The binder covers a patch of mixed structure on a bacterial (2Fe-2S) ferredoxin domain-containing protein, where helical segments lie alongside strands and their adjoining loops. The surface offers hydrophobic side chains, several glycines and a scattering of charged residues, mostly lysines.

Target sequence: MIEISICVGSACHLKGAPYIIKSLGKLVDKYNVKDKVNLKGEFCMGDCTKAVCVRVEDKIYSLNKENVQEFFQEIILRRIEK

The binder is a nanobody (VHH), and it starts as: QVQLQESGGGLVQAGGSLRLSCAASGRTSPFYAMGWYRQAPGKEREFVATIQIYGFIIYADSVKGRFTISRDNAKNTVYLQMNSLKPEDTAVYYCAAGDDNPDGDGYYEEDMDYWGQGTQVTVSS

In silico complex, binder last:
Amino acid sequence: MIEISICVGSACHLKGAPYIIKSLGKLVDKYNVKDKVNLKGEFCMGDCTKAVCVRVEDKIYSLNKENVQEFFQEIILRRIEK
Amino acid sequence: QVQLQESGGGLVQAGGSLRLSCAASGRTSPFYAMGWYRQAPGKEREFVATIQIYGFIIYADSVKGRFTISRDNAKNTVYLQMNSLKPEDTAVYYCAAGDDNPDGDGYYEEDMDYWGQGTQVTVSS
């Protein structure tokens, strides 16, 4: 089970967190990996000035609408396939 | 008319468990977000947990590790498994549901369009 923690809160909301949350949720459904991925919200992840903070196994990624699909395919799906 | 009906509340001793259910009627498509809020006597209603249609979950810090939210989209039903209950969990628990809102994350009460009548949970010491 891979945990994907997505920053929630007013600052991350303004940076597009709702879009990132929805996009990751749709990708989990599309690739039929609901039983392998746990999407959850997390407060106080750290200060990300450029994009939405997303944490996977102690690494923090900066996501936006342009890179969220690549993040899912290159980071999440590859970890599932290990 | 969309209606939400909670069930599963009751009286339980501290350390015990309860499982709440909330079924929606009057609509066949799943809600974008469903969740639970609670109101203790003399207090404002507070957030407990929400779950979005694709599985994104938020818990209040006070219930993390003790409560588990889940949903069954085919039944338009949300559940709350409450373990390790404490007297401070005593409250009326409300089910809520909201539609897809591109600017909402399903966390705030303002994102919820429908509310149940509430079910009493009482945890004795």

Residues are numbered sequentially along each chain, with no antibody numbering scheme. All structures and binding effects described here are computed predictions, and none is an experimental finding. Each trial alters the incumbent, meaning the best design so far, and is compared with it.

## Trial 1: positions 32 and 52

The binder takes glutamate in place of Tyr32 in CDR1 and valine in place of Gln52 in CDR2. The starting design has no reliably modelled position on the target, so neither old residue has assignable contacts. When we put both changes into the binder, predicted affinity falls. The variant cannot be placed reliably either, which leaves the loss unexplained. The start remains the incumbent.

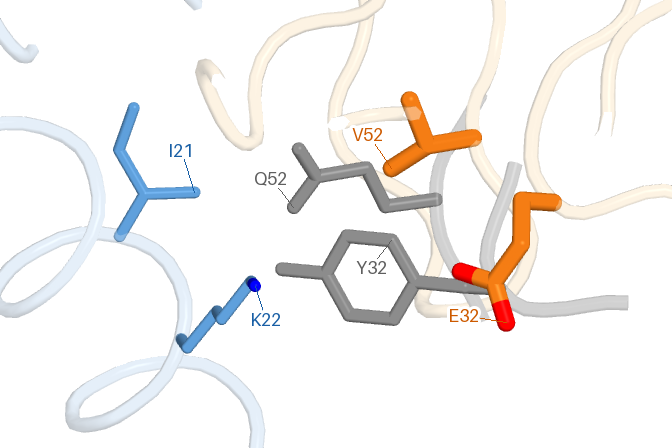
Glutamate in place of Tyr32 and valine in place of Gln52, with old side chains gray, new ones orange, and target Ile21 and Lys22 blue. Each close-up shows one of several predicted models, with close polar atoms joined by dashes; the text follows the consensus of the predictions, so the two can differ.

## Trial 2: positions 56 and 57

CDR2 receives leucine in place of Phe56 and phenylalanine in place of Ile57, again with no dependable picture of the old contacts. Judged against the incumbent, the pair confers diminished predicted binding. The binding geometry stays uncertain, and the effects of the two changes cannot be separated. Both are dropped.

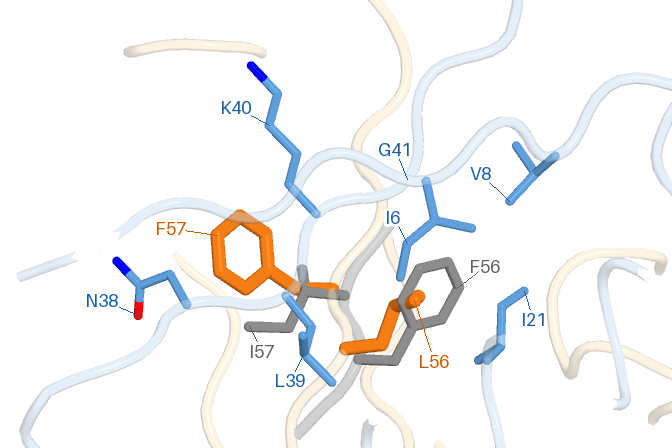
Leucine in place of Phe56 and phenylalanine in place of Ile57, with target Ile6, Val8, Ile21 and Asn38 through Gly41.

## Trial 3: position 105

The change is tyrosine in place of Asp105, a CDR3 residue whose partners are likewise undefined. If we introduce it, we see tighter predicted binding. The complex can now be modelled with confidence, and Tyr105 rests against target Val8, His13, Ala17, Pro18 and Ile21. An aromatic ring probably suits this largely nonpolar site better than a short carboxylate, which is costly to remove from water. This variant becomes the incumbent.

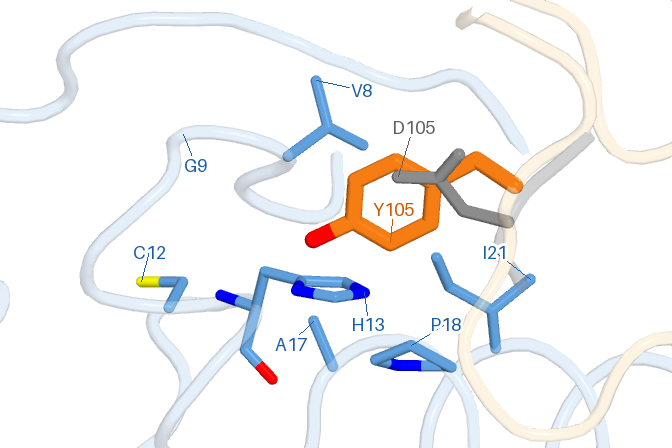
Tyrosine in place of Asp105, among target residues including Val8, His13, Ala17, Pro18 and Ile21.

## Trial 4: positions 57 and 106

This trial combines threonine in place of Ile57 with tyrosine in place of Gly106. The backbone of Ile57 hydrogen bonds to the backbone of target Leu39 and Gly41, while Gly106, in CDR3, has no lasting contact. With both changes in the binder, predicted affinity rises.

Thr57 keeps the backbone pairing, and Tyr106 finds no regular partner on the target. Nearby, binder Tyr105 gains a hydrogen bond to the backbone of target Gly9. The benefit may come from a subtle reseating of CDR3, but neither change can claim it alone. Both carry forward.

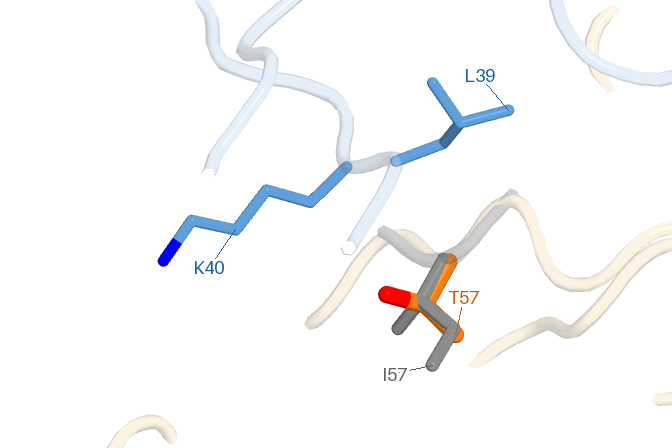
Threonine in place of Ile57, beside target Leu39 and Lys40.

## Trial 5: position 52

Here the binder has threonine in place of Gln52, which only grazes target Ile21. Relative to the incumbent, the change weakens modelled binding. Thr52 makes no persistent contact with the target. So faint a lost contact is a thin explanation, and the shorter, branched side chain may also support the binder's loops differently. Gln52 stays.

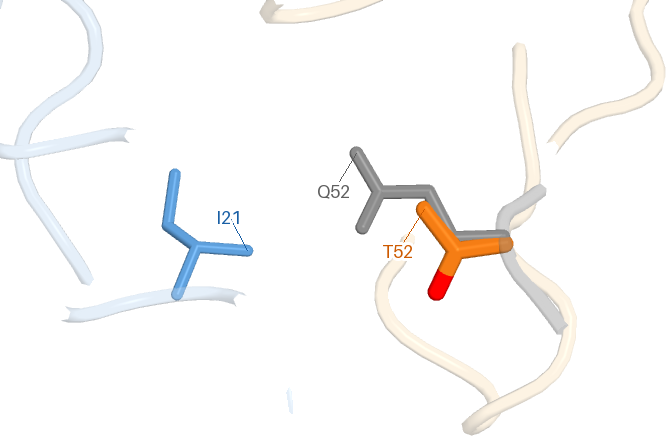
Threonine in place of Gln52, shown with target Ile21.

## Trial 6: position 104

The change is alanine in place of Gly104, a CDR3 residue that brushes target Pro18. If we introduce it, the prediction is tighter binding. Ala104 touches that proline just as lightly, so the contacts do not explain the gain. Alanine allows fewer backbone conformations than glycine and may steady the loop next to binder Tyr105. Ala104 joins the incumbent.

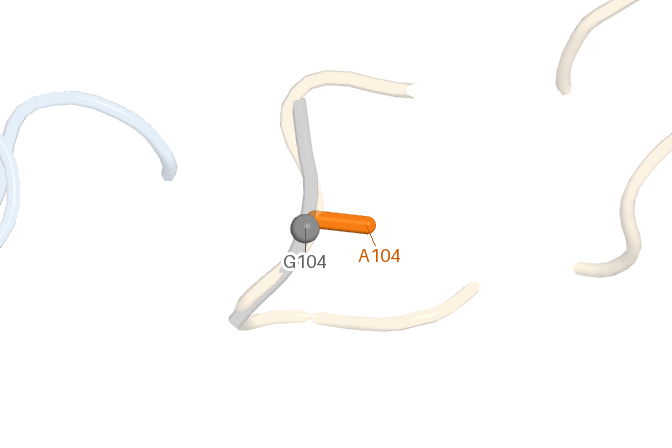
Alanine in place of Gly104, with no target residue near enough to be drawn.

## Trial 7: position 105

Next is tryptophan in place of Tyr105. In the incumbent, the tyrosine lies against target Val8, His13, Ala17, Pro18 and Ile21 and hydrogen bonds to the backbone of Gly9 and His13. When we put tryptophan here, predicted affinity falls sharply.

Trp105 retains most of the packing but loses target Ile21 and the hydrogen bonds, and binder Phe56 loses its contact with target Val8. The larger ring system probably fits poorly and disturbs its neighbours, while offering no hydroxyl group. Tyr105 is retained.

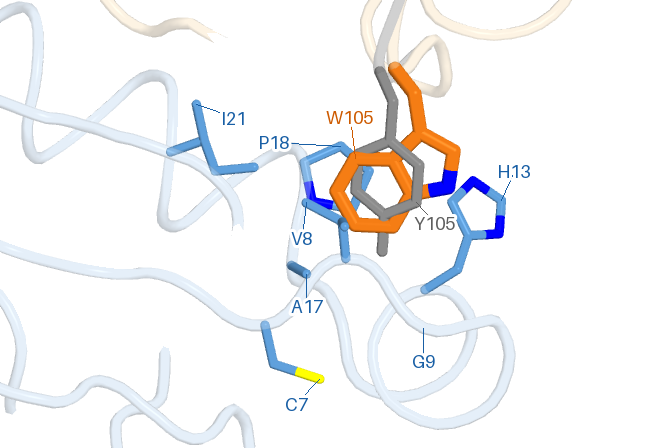
Tryptophan in place of Tyr105, with target residues including Val8, Gly9, His13, Pro18 and Ile21.

## Trial 8: position 54

CDR2 takes glutamate in place of Tyr54, which lies along a target helix at Gly25, Lys26 and Asp29. Judged against the incumbent, this confers poorer predicted binding. Glu54 keeps only the contact with target Gly25. A broad ring likely covers the helix better, and a carboxylate may be repelled by target Asp29 despite the lysine nearby. Tyr54 stays.

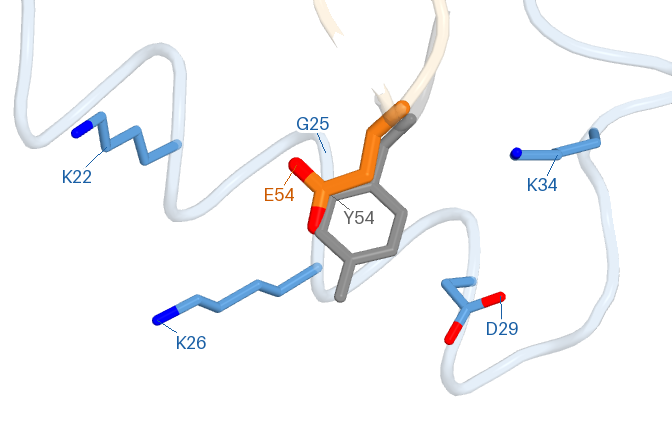
Glutamate in place of Tyr54, with target Lys22, Gly25, Lys26, Asp29 and Lys34.

## Trial 9: position 100

The change is serine in place of Asp100, the CDR3 residue that forms a salt bridge with target Lys22. If we introduce it, we see looser binding in the model. Ser100 has no stable contact with the target. Loss of the charge pair is the likely cause, since a small neutral hydroxyl is a weak substitute for a carboxylate opposite lysine. The incumbent keeps Asp100.

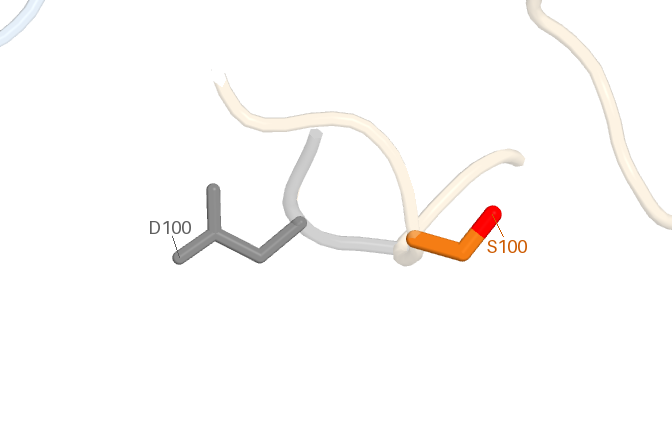
Serine in place of Asp100, with the old binder overlaid on the new pose and no target residue close enough to draw.

## Trial 10: position 57

This variant carries aspartate in place of Thr57, whose main chain pairs with target Leu39 and Gly41. When aspartate goes into the binder, computed affinity drops. The pairing survives, so the contacts give no direct reason. One possibility is that a charged group this close to the target strand sheds water without gaining a partner, as no salt bridge to target Lys40 appears. Thr57 remains.

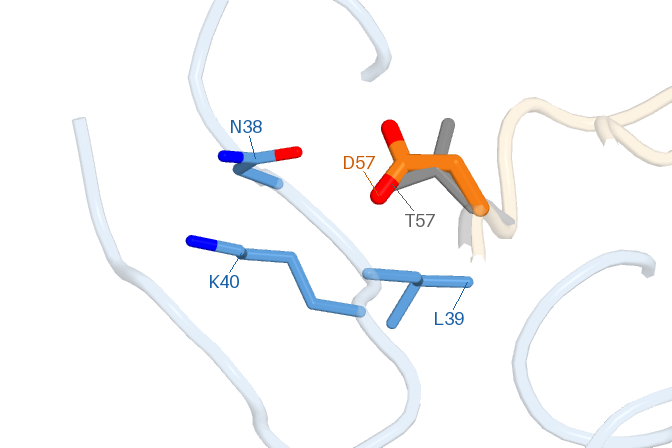
Aspartate in place of Thr57, beside target Asn38, Leu39 and Lys40.

## Trial 11: position 56

The binder takes tryptophan in place of Phe56. The phenylalanine touches Ile6, Val8, Leu39, Lys40 and Gly41 on the target's strands and Ile21 on its helix. Set against the incumbent, the change confers greatly diminished predicted binding.

Trp56 loses target Ile6, although it adds a hydrogen bond to the backbone of target Lys40, and binder Ile58 now reaches target Gly41. This hydrophobic site seems to match the shape of a phenyl ring, and the added contacts apparently cannot make up for a poorer fit. Phe56 is kept.

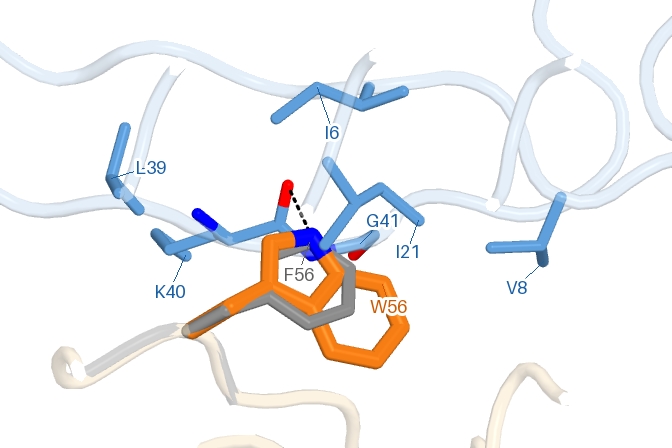
Tryptophan in place of Phe56, among target Ile6, Val8, Ile21, Leu39, Lys40 and Gly41.

## Trial 12: position 105

The change is glutamine in place of Tyr105, which packs between target Val8 and the helical residues and bonds to the backbone of target Gly9 and His13. If we introduce it, modelled binding loosens. Gln105 still touches target Val8, His13 and Pro18 and bonds to Gly9, but gives up Ala17, Ile21 and the bond to His13. A flexible amide seems to mimic part of tyrosine's polar role without filling the ring's space. The incumbent stands.

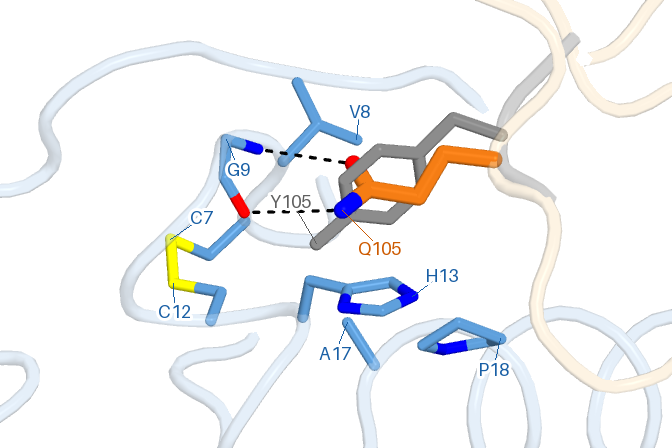
Glutamine in place of Tyr105, with target residues including Val8, Gly9, His13, Ala17 and Pro18.

## Trial 13: positions 56 and 104

This trial pairs methionine in place of Phe56 with serine in place of Ala104. Phe56 occupies the hydrophobic site between the target's strands and helix, and Ala104 skims target Pro18. When we put both into the binder, predicted affinity falls steeply.

Met56 loses target Val8 while holding the other contacts, and Ser104 still skims the proline. Removing the rigid ring is a plausible cause, but serine may also affect CDR3, and neither change is tested alone. Neither carries forward.

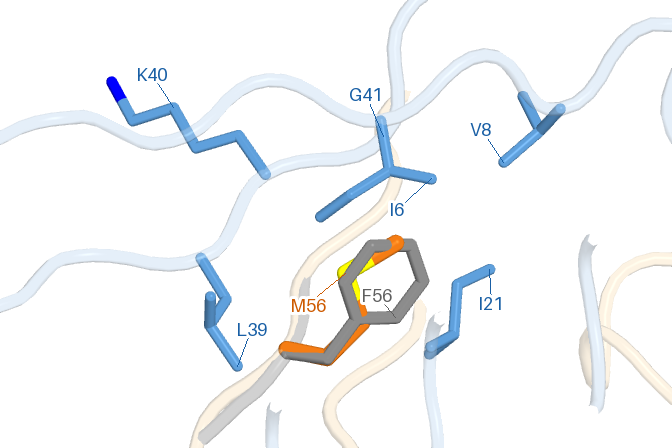
Methionine in place of Phe56, with target Ile6, Val8, Ile21 and Leu39 through Gly41.

## Trial 14: position 103

CDR3 receives isoleucine in place of Asp103, whose backbone hydrogen bonds to target His13. Compared with the incumbent, the change reduces expected binding. Ile103 makes the same bond, so the contacts leave the result unexplained. Aspartate may favor the loop's shape, or tolerate exposure to water better than a hydrophobic side chain does. Asp103 stays.

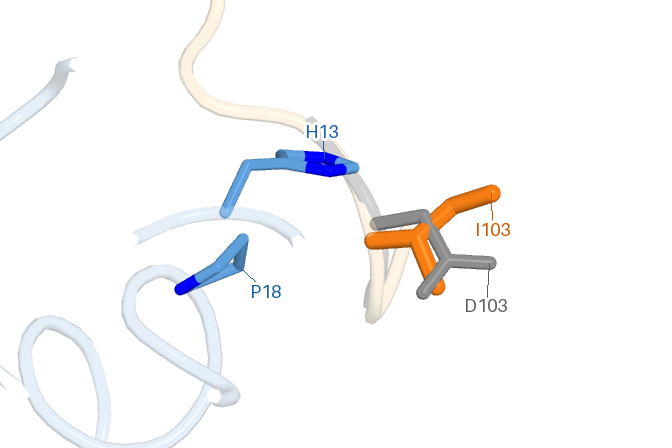
Isoleucine in place of Asp103, near target His13 and Pro18.

## Trial 15: position 57

The change is asparagine in place of Thr57, which meets target Leu39 and Gly41 backbone to backbone. If we introduce it, predicted binding stays about level. Asn57 preserves the pairing, adds hydrogen bonds to target Asn38 and the Leu39 backbone, and leans on target Lys40. The new bonds may do little more than replace bonds to water. With no clear gain, the incumbent keeps Thr57.

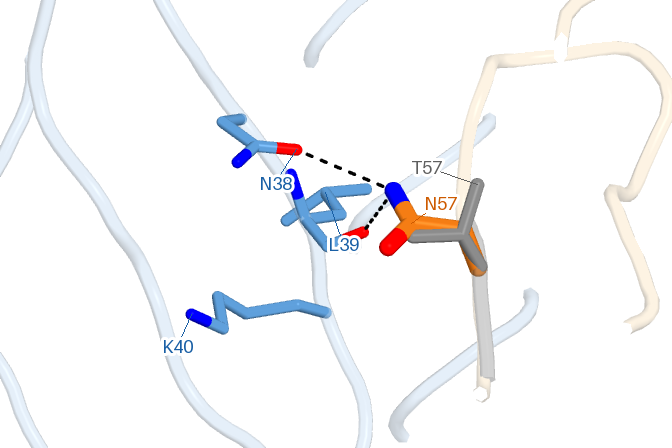
Asparagine in place of Thr57, alongside target Asn38, Leu39 and Lys40.

## Trial 16: positions 103 and 105

The binder takes leucine in place of Asp103 and asparagine in place of Tyr105. Asp103 bonds through its backbone to target His13, while Tyr105 engages target Val8, Gly9, His13, Ala17, Pro18 and Ile21. When both changes go in, predicted affinity declines.

Leu103 keeps the backbone bond, but Asn105 touches and hydrogen bonds to target His13 alone. Lost ring packing and a hydrophobic residue at binder position 103 could each contribute, in line with earlier trials. The incumbent is unchanged.

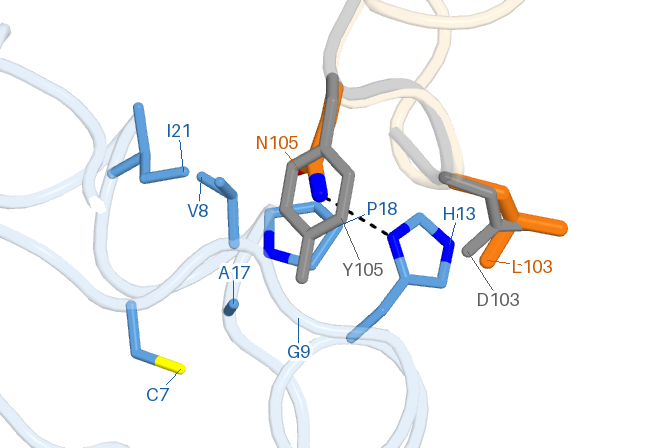
Asparagine in place of Tyr105 and leucine in place of Asp103, with target residues including Val8, His13, Pro18 and Ile21.

## The final design and what the target favors

The best design is the incumbent from trial 6, which differs from the start by Thr57, Ala104, Tyr105 and Tyr106. Its predicted binding is far better than the start's, and its interface is modelled with confidence.

Final sequence: QVQLQESGGGLVQAGGSLRLSCAASGRTSPFYAMGWYRQAPGKEREFVATIQIYGFTIYADSVKGRFTISRDNAKNTVYLQMNSLKPEDTAVYYCAAGDDNPDAYYYYEEDMDYWGQGTQVTVSS

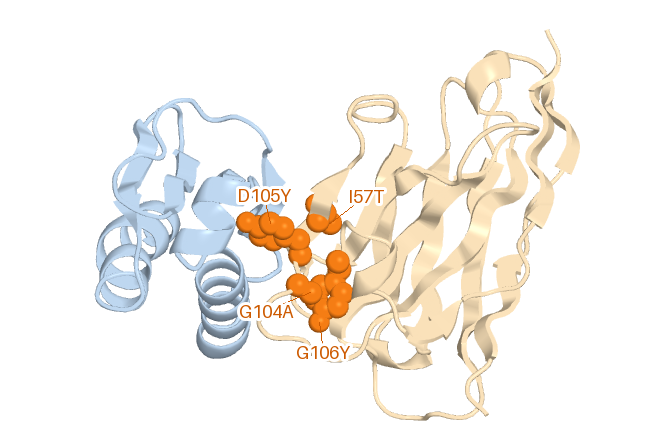
The whole final complex, with the target pale blue, the binder pale orange, and side chains that differ from the start as orange spheres.

The predictions favor closely fitted aromatic rings around target Val8 and Ile21. Binder position 56 prefers phenylalanine, which also reaches target Ile6. Position 105 prefers tyrosine, which combines packing with hydrogen bonds to the target backbone at Gly9 and His13. Along the target helix, the favored binder has tyrosine at 54 over target Gly25, Lys26 and Asp29, and aspartate at 100 opposite target Lys22.

Binder positions 57 and 103 bond through their backbones, yet their side chains matter: neutral, polar threonine or asparagine suits 57, and aspartate suits 103. Alanine is favored over glycine at 104, and glutamine over threonine at 52. In the final model, binder Tyr32 also rests on target Lys22, binder Ile58 on target Val8 and Phe43, and binder Tyr107 on that same phenylalanine, though no trial isolates their contributions.

The predictions argue most clearly against tryptophan at binder position 56 or 105. They also disfavor trading the ring at 105 for a smaller polar side chain, placing an acid at 54 or 57, removing the acid at 100, and making 103 hydrophobic.